# What a Streptomycetaceae Beta/Gamma crystallin asks of a nanobody

The target is a Beta/Gamma crystallin from Streptomycetaceae, and the binder is a nanobody. Residues are numbered sequentially along each chain as shown.

Target: MRIRTRRLTAGLFSAALVGSALAIAPTAQAQAPAAAASCYDFAIPYTKDAGDVDLPVGRLFSTSTACADINIKPNTNRYIKVCFETQGRLDCQANYTLAYAGQWNTIATNVRDGALFVFSFRSDARSTGSWAA

Starting binder: QVQLVESGGGLVQPGGSLRLSCAASGSISRFYIVGWYRQAPGEQRESVASMYGEGITYYADSVKGRFTISRDNAKNTVALQMNSLKPEDTAVYYCHAFRLYYGKQEDYWGQGTQVTVSS

Structures and outcomes here are all computed: a structure prediction model's view of the interface, not a lab assay, decides whether a variant counts as better or worse.

## 1. I33V/Y101R

The binder was altered by I33V/Y101R, and its predicted grip on the target was thereby loosened. The starting design stayed the best design so far. I33 sits in CDR1, the first binding loop, and Y101 in CDR3, the third. I33V trims a nonpolar side chain slightly, while Y101R swaps an aromatic ring for a positive charge. Neither the starting design nor the variant had a trustworthy predicted pose, so there were no contacts to explain the drop.

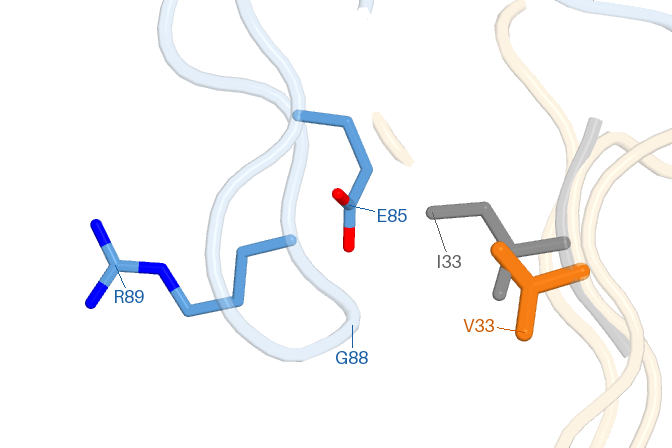
Close-up of I33V, with the old side chain in gray, the new one in orange and target residues E85, G88 and R89 in blue. Dashes in these pictures mark polar contacts in a single prediction; the text counts only contacts that most of the models share.

## 2. I33V/Y52L/E54Q/Y58F

Comment attached to I33V/Y52L/E54Q/Y58F: predicted to help binding. This variant became the best design so far. V33 in CDR1 lightly touched the target's G88. The other three changes are in CDR2, where L52 packed against L60 and E85 of the target, Q54 hydrogen-bonded through its side chain to the backbone of G58 and lay against R59, and F58 just reached E85. The starting design offered no reliable contacts for comparison. Leucine at 52 probably suits the nonpolar L60, but the four changes came together and none can claim the gain.

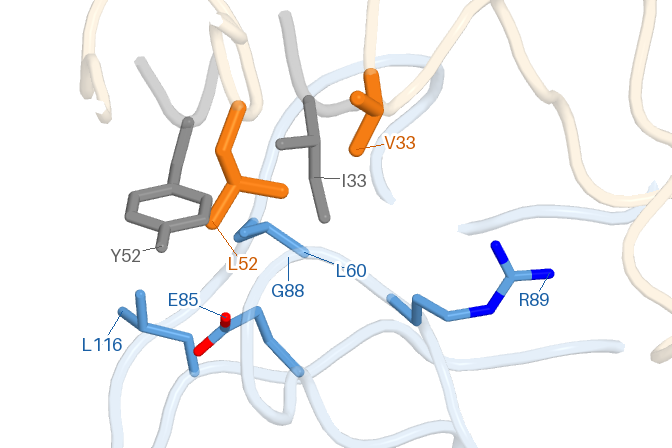
Close-up of Y52L and I33V, with target residues L60, E85, G88, R89 and L116.

## 3. Q54F

When Q54F was applied, contact with the target was predicted to weaken, so Q54 stayed. In the best design so far, this CDR2 side chain hydrogen-bonded to the backbone of the target's G58 and packed on R59. With F54, the model no longer settled on a dependable pose, so no replacement contacts can be read. One plausible reason is shape: phenylalanine's bulky, rigid ring may fit less well here than glutamine's slim, flexible chain.

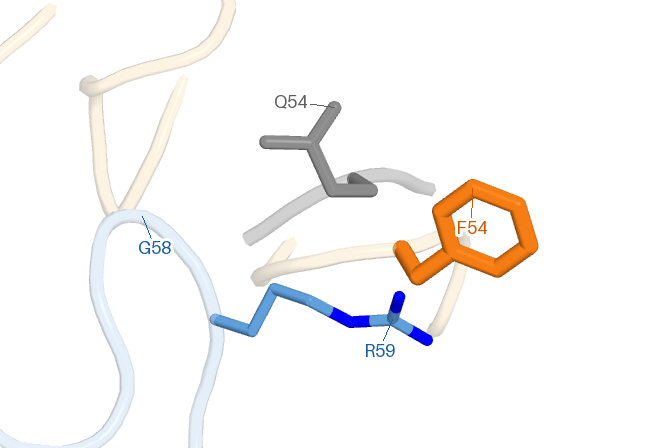
Close-up of Q54F, with target residues G58 and R59.

## 4. L100Y

Next to the best design so far, the L100Y variant was predicted to bind the target far worse, and it was dropped. L100, in CDR3, had packed against D54, C83 and L90 of the target. Y100 gave no reliable pose, and those contacts could no longer be counted on. Tyrosine is considerably larger than leucine, so the likeliest reading is that its ring was too big for the space beside these residues.

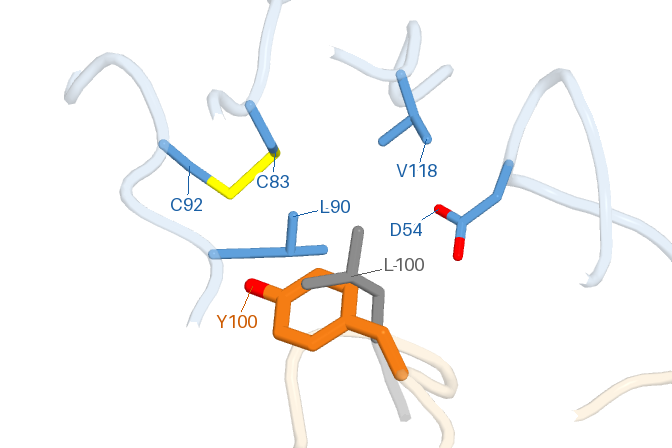
Close-up of L100Y, with target residues D54, C83, L90, C92 and V118.

## 5. F31L

The F31L variant was compared with the best design so far, and its predicted binding was judged about equivalent. The change was not carried forward. F31 in CDR1 only grazed the target's G58, and L31 did the same. Elsewhere, the side chain of the binder's Q54 moved its hydrogen bond from the backbone of G58 to that of L60. With so slight a contact at position 31, exchanging one nonpolar side chain for another probably had little to disturb.

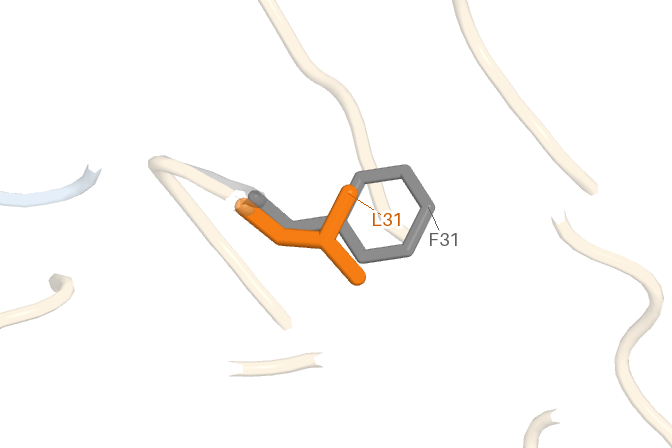
Close-up of F31L, where no target residue is close enough to be drawn.

## 6. L52F/L100Q

The sequence containing L52F/L100Q was predicted to bind the target much more tightly, and it became the best design so far. In CDR2, F52 kept the contacts with the target's L60 and E85 and added G88 and L116. In CDR3, Q100 gave up C83 but still packed on L90, and it now hydrogen-bonded to D54.

Other binder residues shifted too. Y102 gained hydrogen bonds to D124 and to the backbone of G51, and packed on D124, while Y32 and Q54 lost their hydrogen bonds to the backbone of G58. A polar glutamine plausibly suits the acidic D54 better than leucine did, though this variant alone cannot separate the two changes.

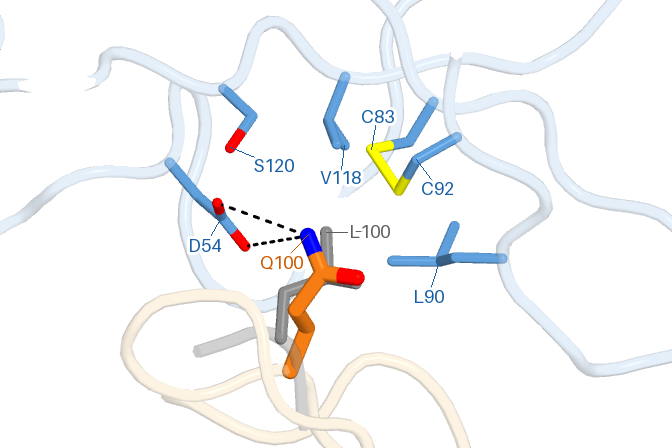
Close-up of L100Q, with target residues D54, C83, L90, C92, V118 and S120.

## 7. F52L

The binder was altered by F52L, and its predicted grip on the target was thereby tightened. The change was kept, giving a new best design so far. L52 still packed on the target's L60 and E85 but gave up the contacts F52 had made with G88 and L116. The contacts therefore don't explain the gain: the side chain with the smaller footprint did better.

The result does clarify the previous step. This design differs from the one that came out of variant 2 only by L100Q, so the predicted improvement did not need F52, and L100Q can be credited with it.

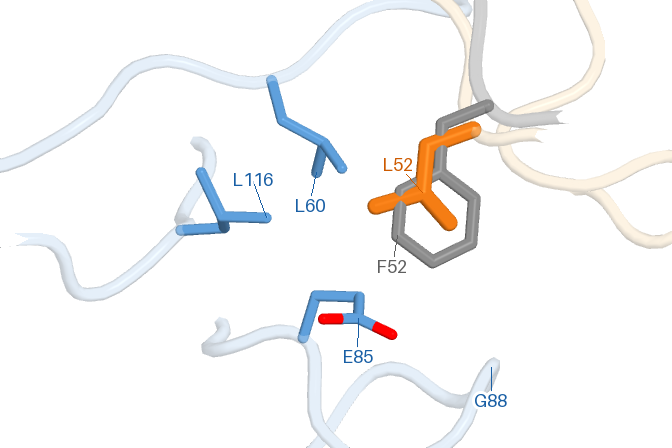
Close-up of F52L, with target residues L60, E85, G88 and L116.

## 8. R30E/F31L/Q100N/D107N

Comment attached to R30E/F31L/Q100N/D107N: predicted to hurt binding badly. The best design so far was unchanged. In that design, R30 in CDR1 formed a salt bridge with the target's D52 and packed on V57, while D107 in CDR3 formed another with R89. Q100 hydrogen-bonded to D54 and packed on L90, and F31 brushed G58. None of the four replacements had a dependable pose. Charge is a reasonable suspect, since E30 would face D52 with a like charge and N107 has none to offer R89, but the blame cannot be divided among the changes.

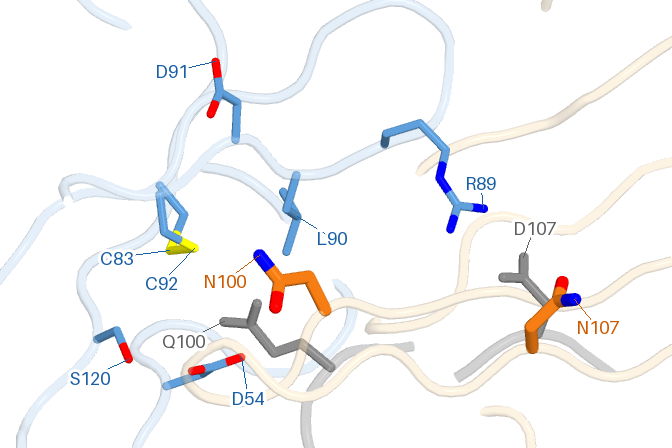
Close-up of Q100N and D107N, with the variant laid onto the earlier design's pose and target residues D54, C83, R89, L90, D91, C92 and S120.

## 9. F98D

When F98D was applied, contact with the target was predicted to weaken severely, and F98 was retained. This CDR3 phenylalanine had packed on R89 and L90 of the target. With D98, no trustworthy pose remained. Aspartate is small and negatively charged, so it probably could not replace the nonpolar surface that F98 laid against L90, even with the positive R89 nearby.

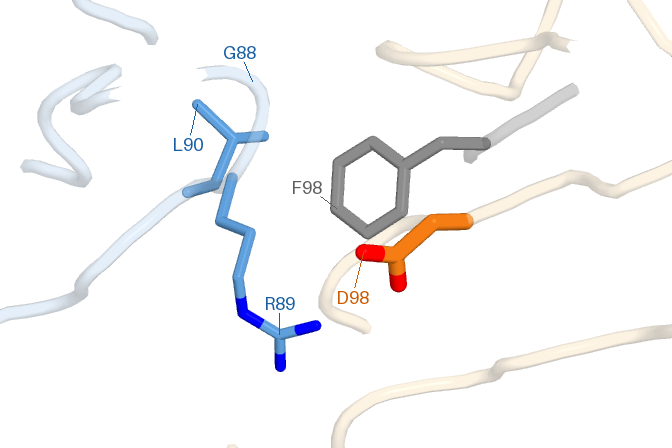
Close-up of F98D, with target residues G88, R89 and L90.

## 10. F31Y/Y32V/F98L/Y102M

Next to the best design so far, the F31Y/Y32V/F98L/Y102M variant was predicted to bind the target far worse, and it was discarded. Y32 in CDR1 had been the broadest contact: it hydrogen-bonded to the target's D54 and to the backbone of P56, and packed on D54, V57, G58, R59, L60, L90 and V118. In CDR3, Y102 hydrogen-bonded to D124 and to the backbone of G51 and packed on V53 and D124, while F98 covered R89 and L90. F31 only touched G58.

The variant had no reliable pose. Valine and methionine side chains cannot form the hydrogen bonds the two tyrosines made, which may be part of the loss, but four changes came together.

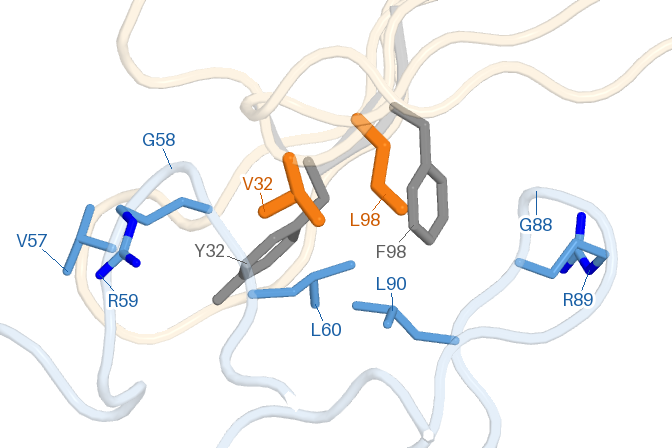
Close-up of Y32V and F98L, with target residues V57, G58, R59, L60, G88, R89 and L90.

## 11. Q54M

The Q54M variant was compared with the best design so far, and its predicted binding was judged about equivalent. Q54 stayed. In CDR2, Q54 had packed on the target's L60 and hydrogen-bonded to its backbone; M54 kept the packing and lost the hydrogen bond. Methionine's slim, nonpolar chain may make up for that loss against L60. Read beside Q54F, this suggests that shape matters more here than the hydrogen bond.

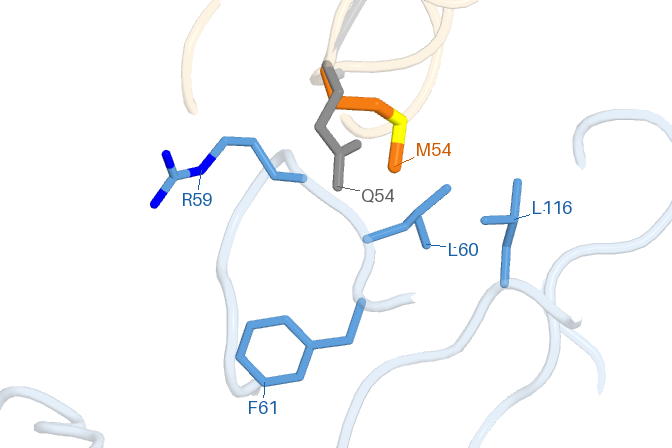
Close-up of Q54M, with target residues R59, L60, F61 and L116.

## 12. Y32H/F98Y/Y102Q/D107E

The sequence containing Y32H/F98Y/Y102Q/D107E was predicted to bind the target much more loosely, and it was not carried forward. H32 kept only G58, L60 and L90 of the target residues Y32 had reached, and lost both hydrogen bonds. Y98 still packed on R89 but exchanged its packing on L90 for a hydrogen bond to that residue's backbone. Q102 held the backbone of G51 but lost V53 and D124, while E107 preserved the salt bridge with R89.

Elsewhere, the binder's I56 gained L116, and Q105 lost its packing on L90. The smaller side chains at 32 and 102 probably covered less of the target, although no single change can be blamed.

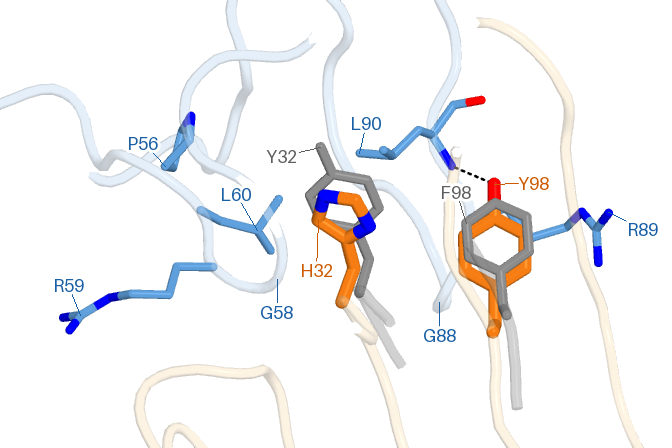
Close-up of Y32H and F98Y, with target residues P56, G58, R59, L60, G88, R89 and L90.

## 13. F98S/D107V

The binder was altered by F98S/D107V, and its predicted grip on the target was thereby greatly loosened. The best design so far stood. Both positions are in CDR3: F98 packed on the target's R89 and L90, and D107 paired with R89 through a salt bridge. The variant had no dependable pose. Serine is too small to cover what phenylalanine covered, and valine has no charge for R89, so either change could have contributed.

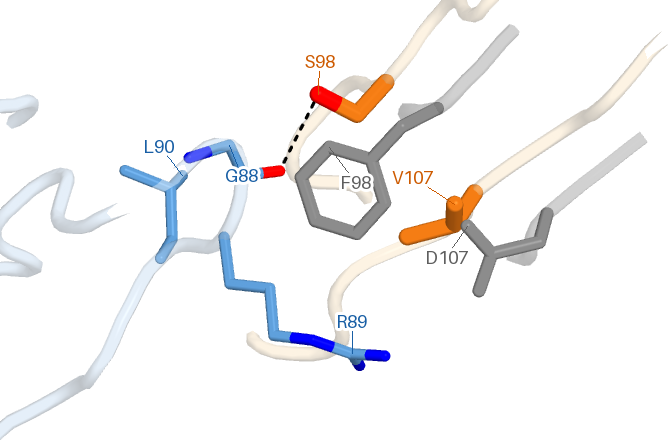
Close-up of F98S and D107V, with target residues G88, R89 and L90.

## 14. F31T/L52F

Comment attached to F31T/L52F: predicted to hurt binding badly. Neither change was kept. F31 in CDR1 had only skimmed the target's G58, while L52 in CDR2 packed on L60 and E85. The variant had no trustworthy pose. F52 had already appeared in a design with a readable interface, the one from variant 6, so F31T may have added to the damage. Threonine is smaller and more polar than phenylalanine, but the faint contact at 31 does not explain so large a drop.

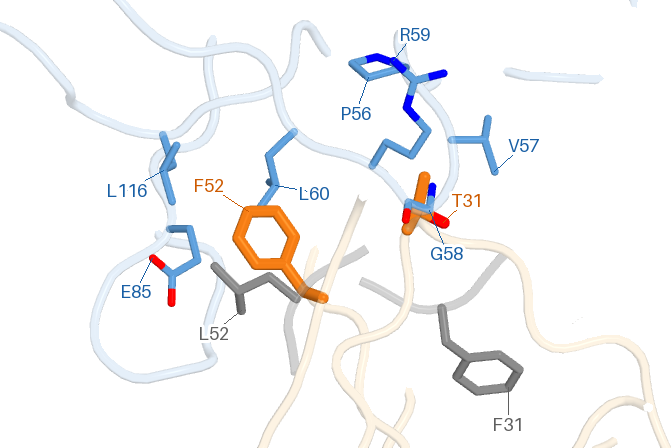
Close-up of L52F and F31T, with the variant laid onto the earlier design's pose and target residues P56, V57, G58, R59, L60, E85 and L116.

## 15. F98A

When F98A was applied, contact with the target was predicted to weaken severely, and F98 stayed. A98 in CDR3 made no lasting contact with the target, whereas F98 had packed on R89 and L90. The loss spread through the binder: Y32 no longer packed on V57, V33 on G88, or Q54 on L60. Alanine is probably just too small to fill the place of the ring.

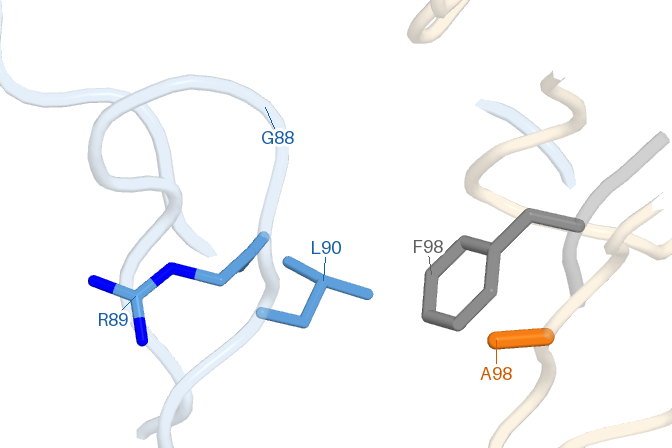
Close-up of F98A, with target residues G88, R89 and L90.

## 16. S29L/R30S

Next to the best design so far, the S29L/R30S variant was predicted to bind the target far worse, and it was rejected. Both residues are in CDR1. L29 touched the target's V57 and G58 as lightly as S29 had. S30 also brushed V57 and G58, but the salt bridge between R30 and D52 was gone. Uncharged serine cannot replace it, which is the clearest visible loss, though the two changes were not tested apart.

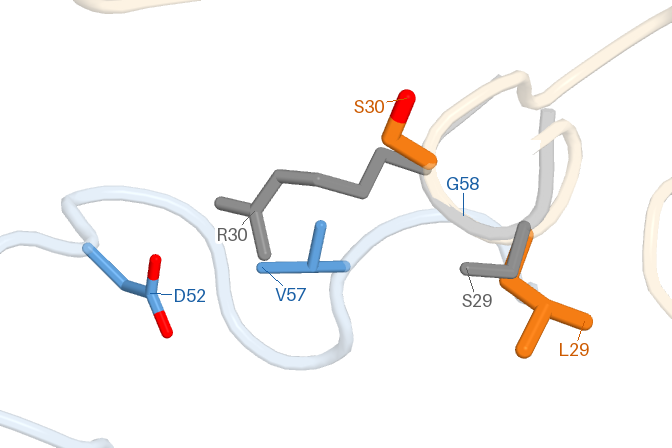
Close-up of R30S and S29L, with target residues D52, V57 and G58.

## The overall best and what this target wants

The best design overall was the one from variant 7, which carries I33V, Y52L, E54Q, Y58F and L100Q relative to the start. It was predicted to bind far better than the starting design, with a confident modelled interface.

Final binder: QVQLVESGGGLVQPGGSLRLSCAASGSISRFYVVGWYRQAPGEQRESVASMLGQGITFYADSVKGRFTISRDNAKNTVALQMNSLKPEDTAVYYCHAFRQYYGKQEDYWGQGTQVTVSS

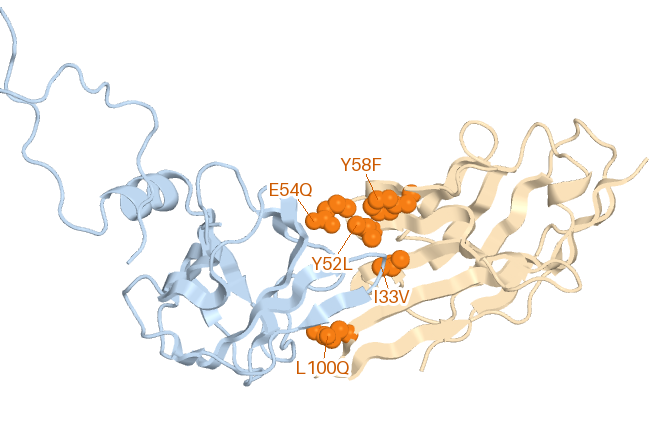
The whole final complex, with the target in pale blue, the binder in pale orange and the side chains that differ from the start as orange spheres.

The predictions favor a binder that matches this target's charges and covers its nonpolar patch. The clearest requirement is at 98, where a large aromatic should lie on the target's R89 and L90: aspartate and alanine each failed badly alone. At 100, they favor glutamine, which reaches D54 and L90, over leucine, and disfavor bulky tyrosine.

In CDR2, leucine at 52 was preferred to phenylalanine against L60 and E85. Position 54 accepted slim glutamine or methionine, but not phenylalanine.

Other lessons are less certain because the changes came in groups. The model's interface supports a positive charge at 30 for D52, a negative one at 107 for R89, and tyrosines at 32 and 102 for their combined packing and hydrogen bonding. Q105, never varied, hydrogen-bonds to the backbone of L90 and packs on it. The separate effects of I33V and Y58F remain unknown. The predictions advise against removing or reversing the paired charges, shrinking the aromatics, or judging a change by how many residues it touches.